# Side-chain replacements in a minibinder against Taylorella HscB

The target was the chaperone protein HscB from Taylorella.

Target sequence: MNYFELLKVPQKFEIDEVELENAWREATSKVHPDRFATASASEKKVALSWASLINEAYSKLKNDATRGFYLCELNDINLNTPVSGEFLATQMLWHEQLEEYSNDKPKLRTLANEINEKKSDLIACITELIDHKADYEKAFSKLQQLQYIQKILSLIESRL

Starting binder sequence: SVHFSKAERERRLARIYRLIQIHRAIEKLGGKEKLEGRKKYGIDLRALFDEFLAVVESARQDQ

Modelled complex:
Amino acid sequence: MNYFELLKVPQKFEIDEVELENAWREATSKVHPDRFATASASEKKVALSWASLINEAYSKLKNDATRGFYLCELNDINLNTPVSGEFLATQMLWHEQLEEYSNDKPKLRTLANEINEKKSDLIACITELIDHKADYEKAFSKLQQLQYIQKILSLIESRL
Amino acid sequence: SVHFSKAERERRLARIYRLIQIHRAIEKLGGKEKLEGRKKYGIDLRALFDEFLAVVESARQDQ
Repeated sequence: MNYFELLKVPQKFEIDEVELENAWREATSKVHPDRFATASASEKKVALSWASLINEAYSKLKNDATRGFYLCELNDINLNTPVSGEFLATQMLWHEQLEEYSNDKPKLRTLANEINEKKSDLIACITELIDHKADYEKAFSKLQQLQYIQKILSLIESRL
Repeated sequence: SVHFSKAERERRLARIYRLIQIHRAIEKLGGKEKLEGRKKYGIDLRALFDEFLAVVESARQDQ
């Protein structure tokens, strides 16, 4: 029993974002406060609890990294392995570049493009590992990289 | 004010108890162990949601 089932969307890493958003809108519409204007206090309280859970499901499934980690959890994979030293070095280099380029928007855009290419490669790799190989252990380390990449891209974009 | 028959009163009470059960199930799933709790208890979240909607619709038809 899980959030994919609650929203009636396929349990996969690769998703249709329009389908997910439509599923979320359909579910929230059924518990929207407008539907409960004359309802009992108990019904309104339960409706609010459902709305909260539906929004949490949407939030968990909309983000690629959290969706991937959730799929790992559903398959009993929650690793306590640190990121590789190679990726740690990559993280440190990207932070140095971000600091150096802080007031240089063309260089920040170039850095963001490089990181977005890595993001696309990771997503394709994770899709293959989860949706086609069911290799959640290998996917977990890739998801750690994706989560970091999402954070640094958000930081770069806040400076553009 | 509206007087409820014994049968109507019992049906309304049963509906209230079911709403309480549904609310407690959601609260149990809403804690730090949301996924683990759902797995452990075998709760079908979509079936529970649809049941809630049916309970509310039944209450509206009684009015």

All structures and effects on binding described here are estimates from a structure prediction model, and none was measured.

## Positions across the binder's helices

Trial 1 introduced I26F in binder helix 1 and R38M in helix 2. The starting design could not be placed reliably on the target, so neither original residue had defined contacts. Carrying I26F/R38M, the binder formed a predicted interaction about as strong as before, and the starting design remained the running best. F26 lay against target S49, W50 and L53, while M38 only grazed the target's N-terminus. An aromatic ring suits such a largely nonpolar patch, but the pair brought no net gain.

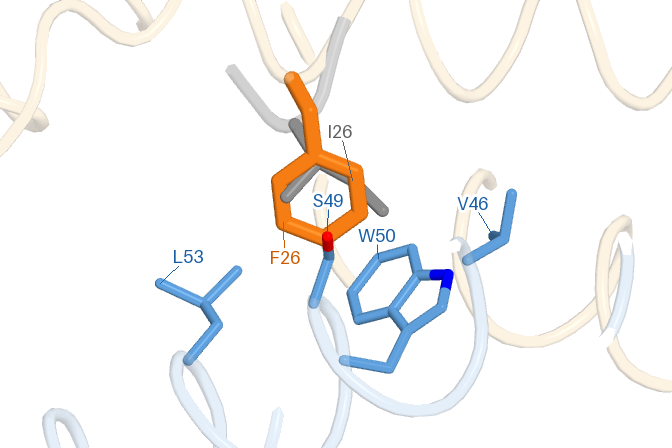
I26F beside target V46, S49, W50 and L53, with the old side chain in gray, the new one in orange and target residues in blue. In every panel, a dashed line is a polar contact in that particular model; the text counts only contacts that most of the models share.

Trial 2 made R46Y/F52S in helix 3, again at positions without known partners. The pair weakened predicted binding and was discarded. The variant had no dependable pose, so contacts could not explain the result, although serine offers far less nonpolar surface than phenylalanine.

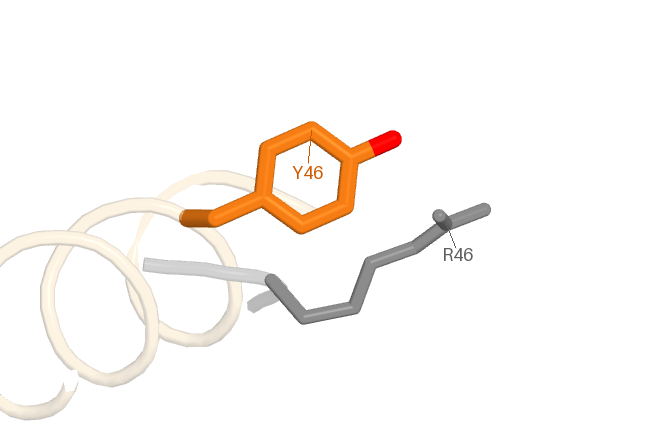
R46Y, with the old binder laid onto the new pose and no target residue near enough to draw.

Trial 3 tested R46Q/L53M, also in helix 3 of the unplaced starting design. Relative to the running best, predicted binding deteriorated. The replacements removed a positive charge and exchanged a branched side chain for a more flexible one, but the placement remained too uncertain to assign a cause.

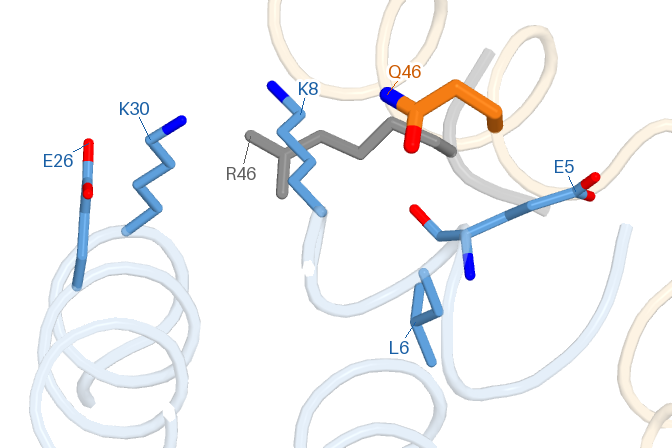
R46Q with target E5, L6, K8, E26 and K30.

Trial 4 made the conservative replacements I26L/R46K, with no established contacts for either old residue. The binder's modelled interaction was weaker than that of the running best. Hydrophobicity and charge were preserved, and no reliable pose emerged to account for the loss.

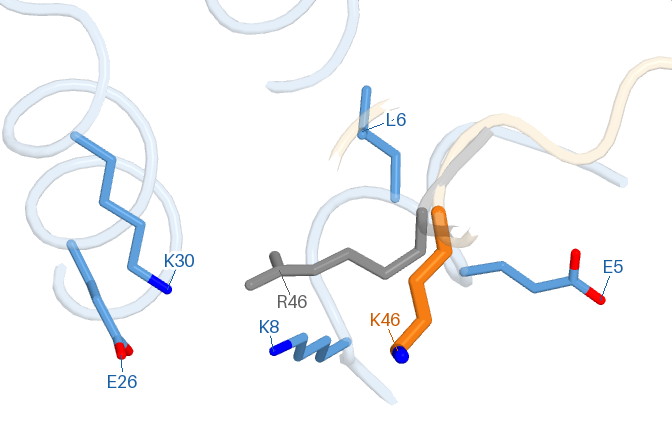
R46K with target E5, L6, K8, E26 and K30.

## Helix 3 and the flanking positions

Trial 5 combined R24Q in helix 1 with A59H near the end of helix 3, where the old contacts were likewise undefined. R24Q/A59H strengthened predicted binding and became the running best, now with a defined pose. H59 packed against target E43 and hydrogen-bonded to it, whereas Q24 had no persistent partner. Histidine can donate a hydrogen bond to a carboxylate, which alanine's side chain cannot. This may have helped to fix the pose, though the replacements were not tested separately.

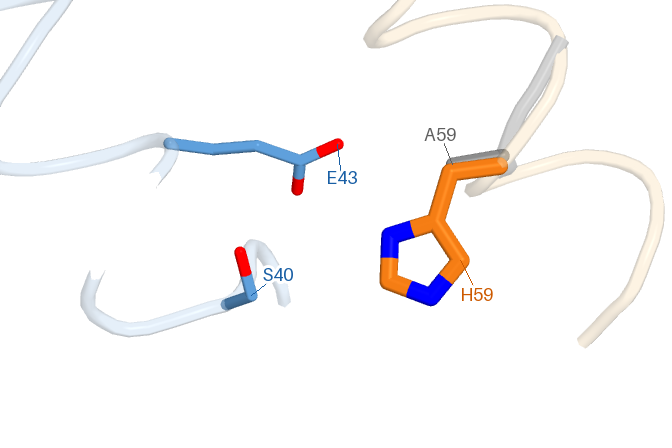
A59H with target S40 and E43.

Trial 6 introduced R46K/F52V. Binder R46 had packed on target L6 and K8, hydrogen-bonded to the L6 backbone and formed a salt bridge with E26, while lying near the like charges of K8 and K30. Binder F52 had rested on target F36, V46, A47 and W50. Predicted binding deteriorated sharply, and the pose became uncertain. Valine was probably too small for that hydrophobic patch, and lysine may not have reproduced arginine's hydrogen bonding.

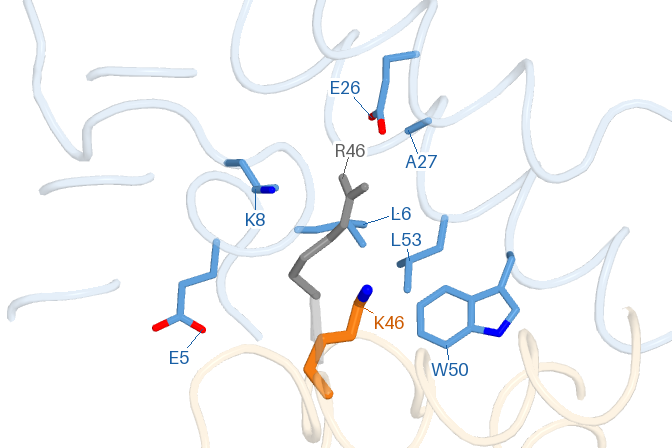
R46K, with the variant laid onto the earlier design's pose, near target E5, L6, K8, E26, A27, W50 and L53.

Trial 7 made L53M/H59N. Binder L53 had packed on target K30, and H59 had held the hydrogen bond to target E43. With this pair, the computed interaction was weaker than that of the running best, and no trustworthy pose remained. Asparagine can also donate hydrogen bonds, but its shorter side chain may have engaged E43 less well. A contribution from M53 could not be excluded.

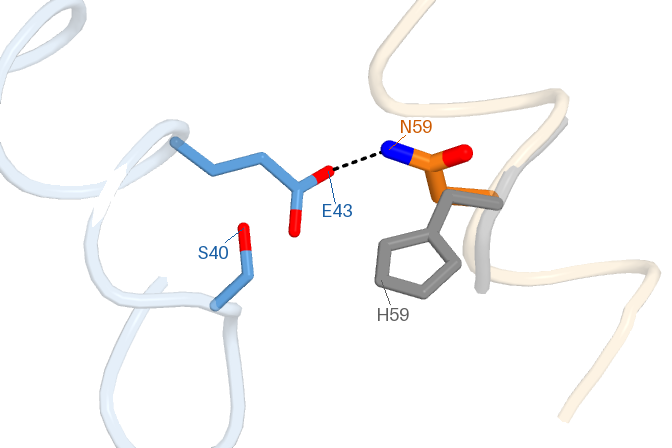
H59N with target S40 and E43.

Trial 8 tested L35M/L48K. Binder L35, in helix 2, had lain against target E73, and L48, in helix 3, against target W50. The replacements greatly weakened predicted binding and left the binder without a clear placement. The cost of burying a lysine charge beside W50 was a plausible cause, although L35M was not assessed alone.

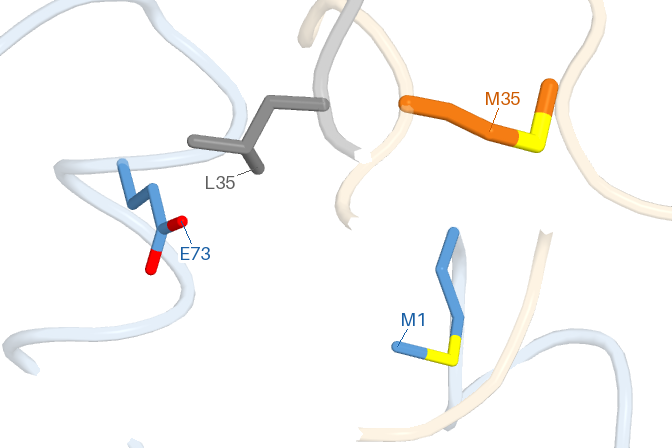
L35M with target M1 and E73.

Trial 9 introduced R46L/Q63N. Binder R46 had contacted target L6, K8 and E26, and the C-terminal Q63 had only brushed target T38. Predicted binding improved greatly, and the variant became the running best. L46 packed on target M1, while N63 made no lasting contact. The pose also shifted: binder L19 left target S42, E43 and V46, binder L13 settled onto S42 and E43, and binder E10 hydrogen-bonded to S42. The gain may have come from this reseating of helix 1, perhaps aided by removal of a positive charge near the target's lysines.

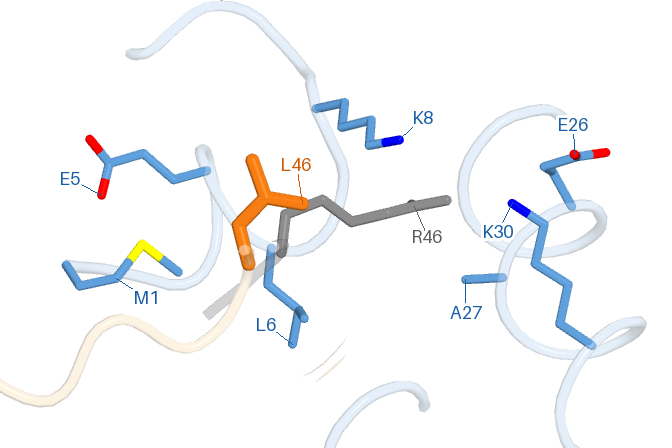
R46L with target M1, E5, L6, K8, E26, A27 and K30.

## The face around target W50 and its edges

Trial 10 made F49H/L53F in helix 3. Binder F49 had packed on target K30, V31, W50 and I54, and binder L53 on K30. The modelled interaction roughly matched that of the running best, which was retained. H49 kept only W50, while F53 reached V31 as well as K30. Binder Q21 and Q24 gained hydrogen bonds to target S49 and S52, respectively, and binder I16 lost W50. The added contacts may have offset the packing lost with the smaller, more polar histidine.

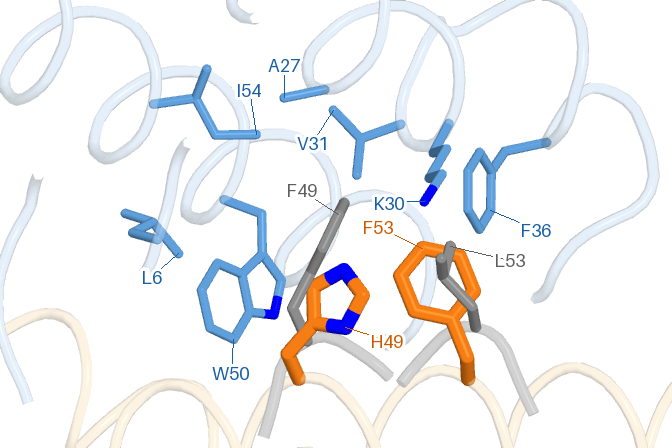
F49H/L53F with target L6, A27, K30, V31, F36, W50 and I54.

Trial 11 tested I20Y/F52Y. Binder I20, in helix 1, had touched target S49 and W50, and binder F52 had contacted target V31, F36, V46, A47 and W50. The two tyrosines weakened predicted binding. Y20 and Y52 hydrogen-bonded to the backbone of target S49 and E43, respectively, but Y20 lost W50 and Y52 lost V31 and F36. Binder I16 also left W50. The new polar contacts apparently did not repay the loss of hydrophobic packing.

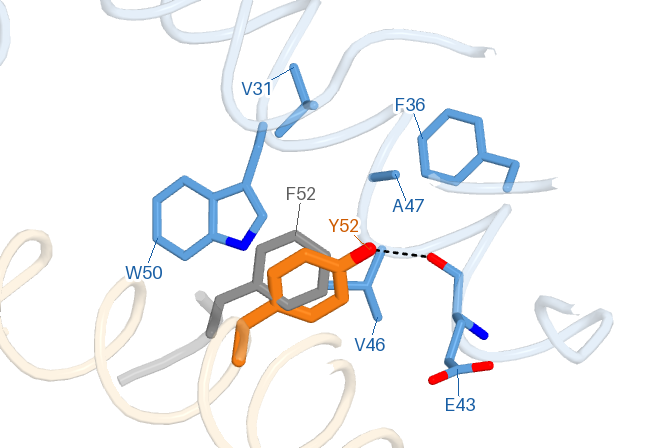
F52Y with target V31, F36, E43, V46, A47 and W50.

Trial 12 combined D44N, in the loop before helix 3, with the reversion L46R. Both old residues had packed on target M1. Relative to the running best, predicted binding fell steeply. N44 scarcely reached target E5, and R46 recovered its contacts with target L6, K8 and E26. The pose moved back toward the earlier arrangement, with binder L19 on target E43 and V46, and the helix 1 contacts gained in trial 9 disappeared. That movement probably mattered more than the restored salt bridge.

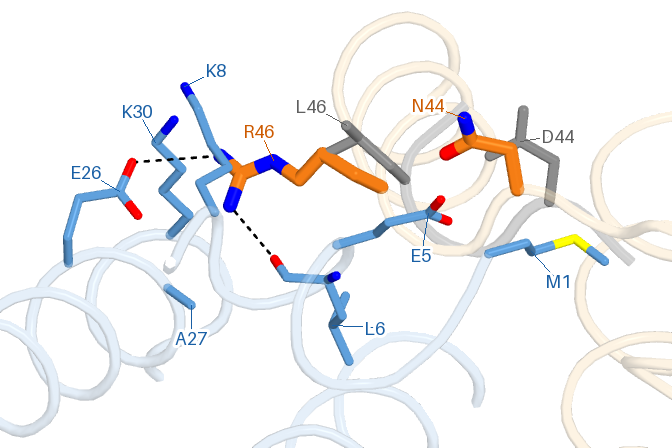
D44N/L46R with target M1, E5, L6, K8, E26, A27 and K30.

Trial 13 introduced L13Y/L53M. Binder L13 had packed on target S42, E43 and V46, and binder L53 on target K30. Carrying these replacements, the binder had a much weaker predicted interaction. Y13 found no stable partner, and M53 touched target F36 instead of K30. Binder E10 lost its hydrogen bond to target S42, and binder I16 lost target W50. Tyrosine was possibly too bulky for the leucine's site, although L53M had also been present in other variants that fared poorly.

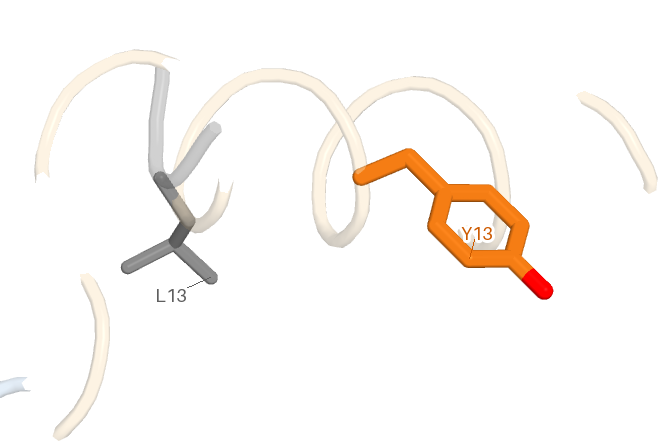
L13Y, with the old binder laid onto the new pose and no target residue within drawing range.

Trial 14 made L35Q/F52L. Binder L35 had only skimmed target D76, whereas F52 had filled the patch formed by target V31, F36, V46, A47 and W50. The pair weakened computed binding. Q35 gained a hydrogen bond to the backbone of target E73, but L52 retained only V46 and W50. Hydrophobicity alone seemed insufficient at position 52, where leucine covered less of the patch than the aromatic ring had.

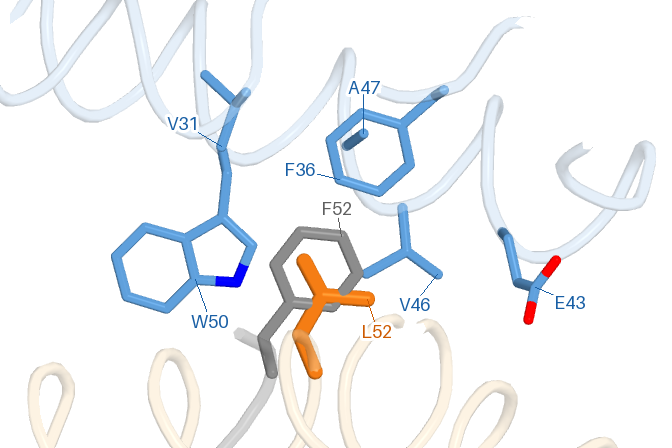
F52L with target V31, F36, E43, V46, A47 and W50.

## The target's N-terminus and E73

Trial 15 tested L19K/L46R. Binder L19 had no steady partner in the current pose, and L46 had packed on target M1. Predicted binding improved, and the variant became the running best. K19 remained free of lasting contacts. R46 packed on target E5, L6 and K8 and hydrogen-bonded to the L6 backbone, despite the nearby positive charge of K8. Binder Y17 gained target S49, and binder L45 lost target W50.

Unlike in trial 12, arginine returned without displacing helix 1. Lysine at position 19 may have disfavored the earlier pose, in which L19 packed against the target. However, this variant also retained binder D44, so the explanation remained an inference.

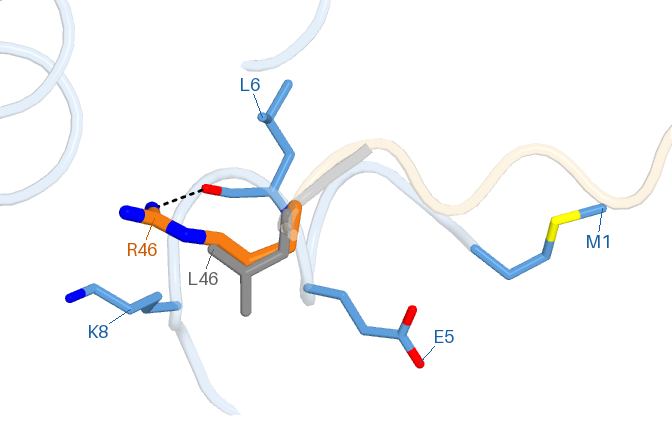
L46R with target M1, E5, L6 and K8.

Trial 16 introduced R38K/R46N. Binder R38 had formed a salt bridge with target E73, and R46 had engaged target E5, L6 and K8. The predicted interaction was weaker than that of the running best. K38 preserved the salt bridge, but N46 barely reached E5 and K8, and binder F49 lost target L6. Asparagine was probably too short to supply arginine's packing and backbone hydrogen bond.

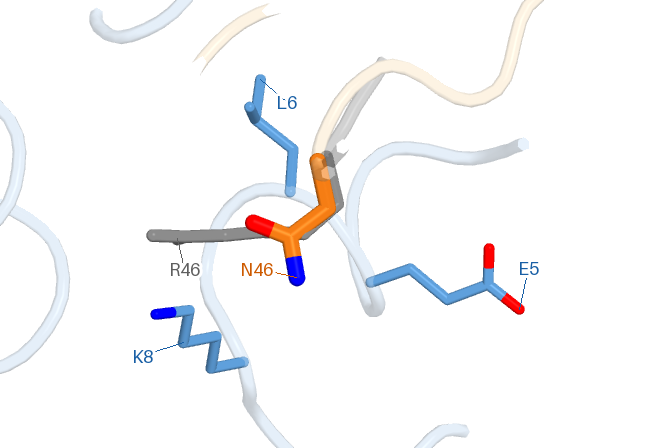
R46N with target E5, L6 and K8.

Trial 17 made K34E/R46Y. Binder K34, in helix 2, had also formed a salt bridge with target E73, and R46 had held the L6 backbone while packing on target E5, L6 and K8. The replacements severely weakened predicted binding. E34 placed a negative charge beside E73, and Y46 packed and hydrogen-bonded only with K8. Turning attraction into repulsion at E73 likely contributed, as may the loss of L6.

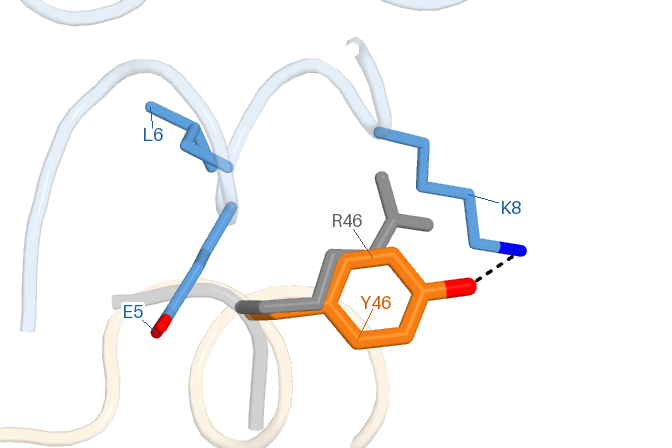
R46Y with target E5, L6 and K8.

## The interface as a whole

The best design overall came from trial 15 and carried L19K/R24Q/A59H/Q63N, with position 46 back at its original arginine. It had a confidently modelled interface and far better predicted binding than the starting design.

Final binder sequence: SVHFSKAERERRLARIYRKIQIHQAIEKLGGKEKLEGRKKYGIDLRALFDEFLAVVESHRQDN

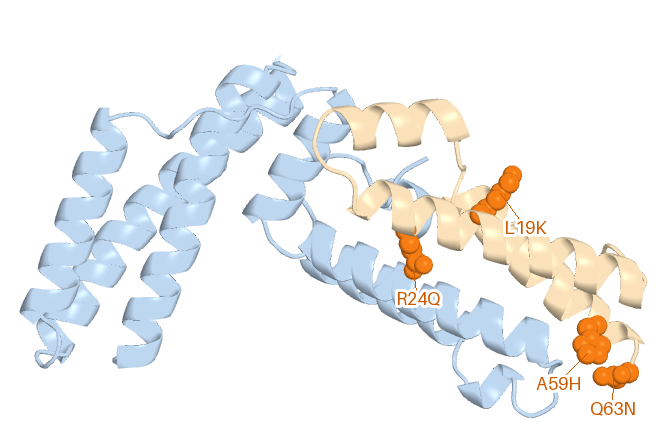
The final complex, with the target in pale blue, the binder in pale orange and side chains that differ from the start as orange spheres.

Because every trial paired replacements, the preferences at single positions were inferred. The predictions favored a hydrophobic core around target W50, formed by binder I16, I20, L48, F49 and F52. Phenylalanine suited position 52, since variants with serine, valine, leucine or tyrosine there all fared worse, whereas F49H was tolerated alongside L53F. Helix 1 was best seated with leucine at position 13 against target S42, E43 and V46, and with glutamate at position 10 hydrogen-bonding to S42.

Around this core, the predictions favored histidine at binder position 59 for target E43 and positive side chains at positions 34 and 38 for target E73. Position 46 depended on its context: leucine served in one running best, and arginine served in the design that also had K19 and D44. The features to avoid, as modelled, were a charge at binder position 48, an acid facing target E73, tyrosine at binder positions 13 and 20, and hydrogen bonds gained at the expense of core packing.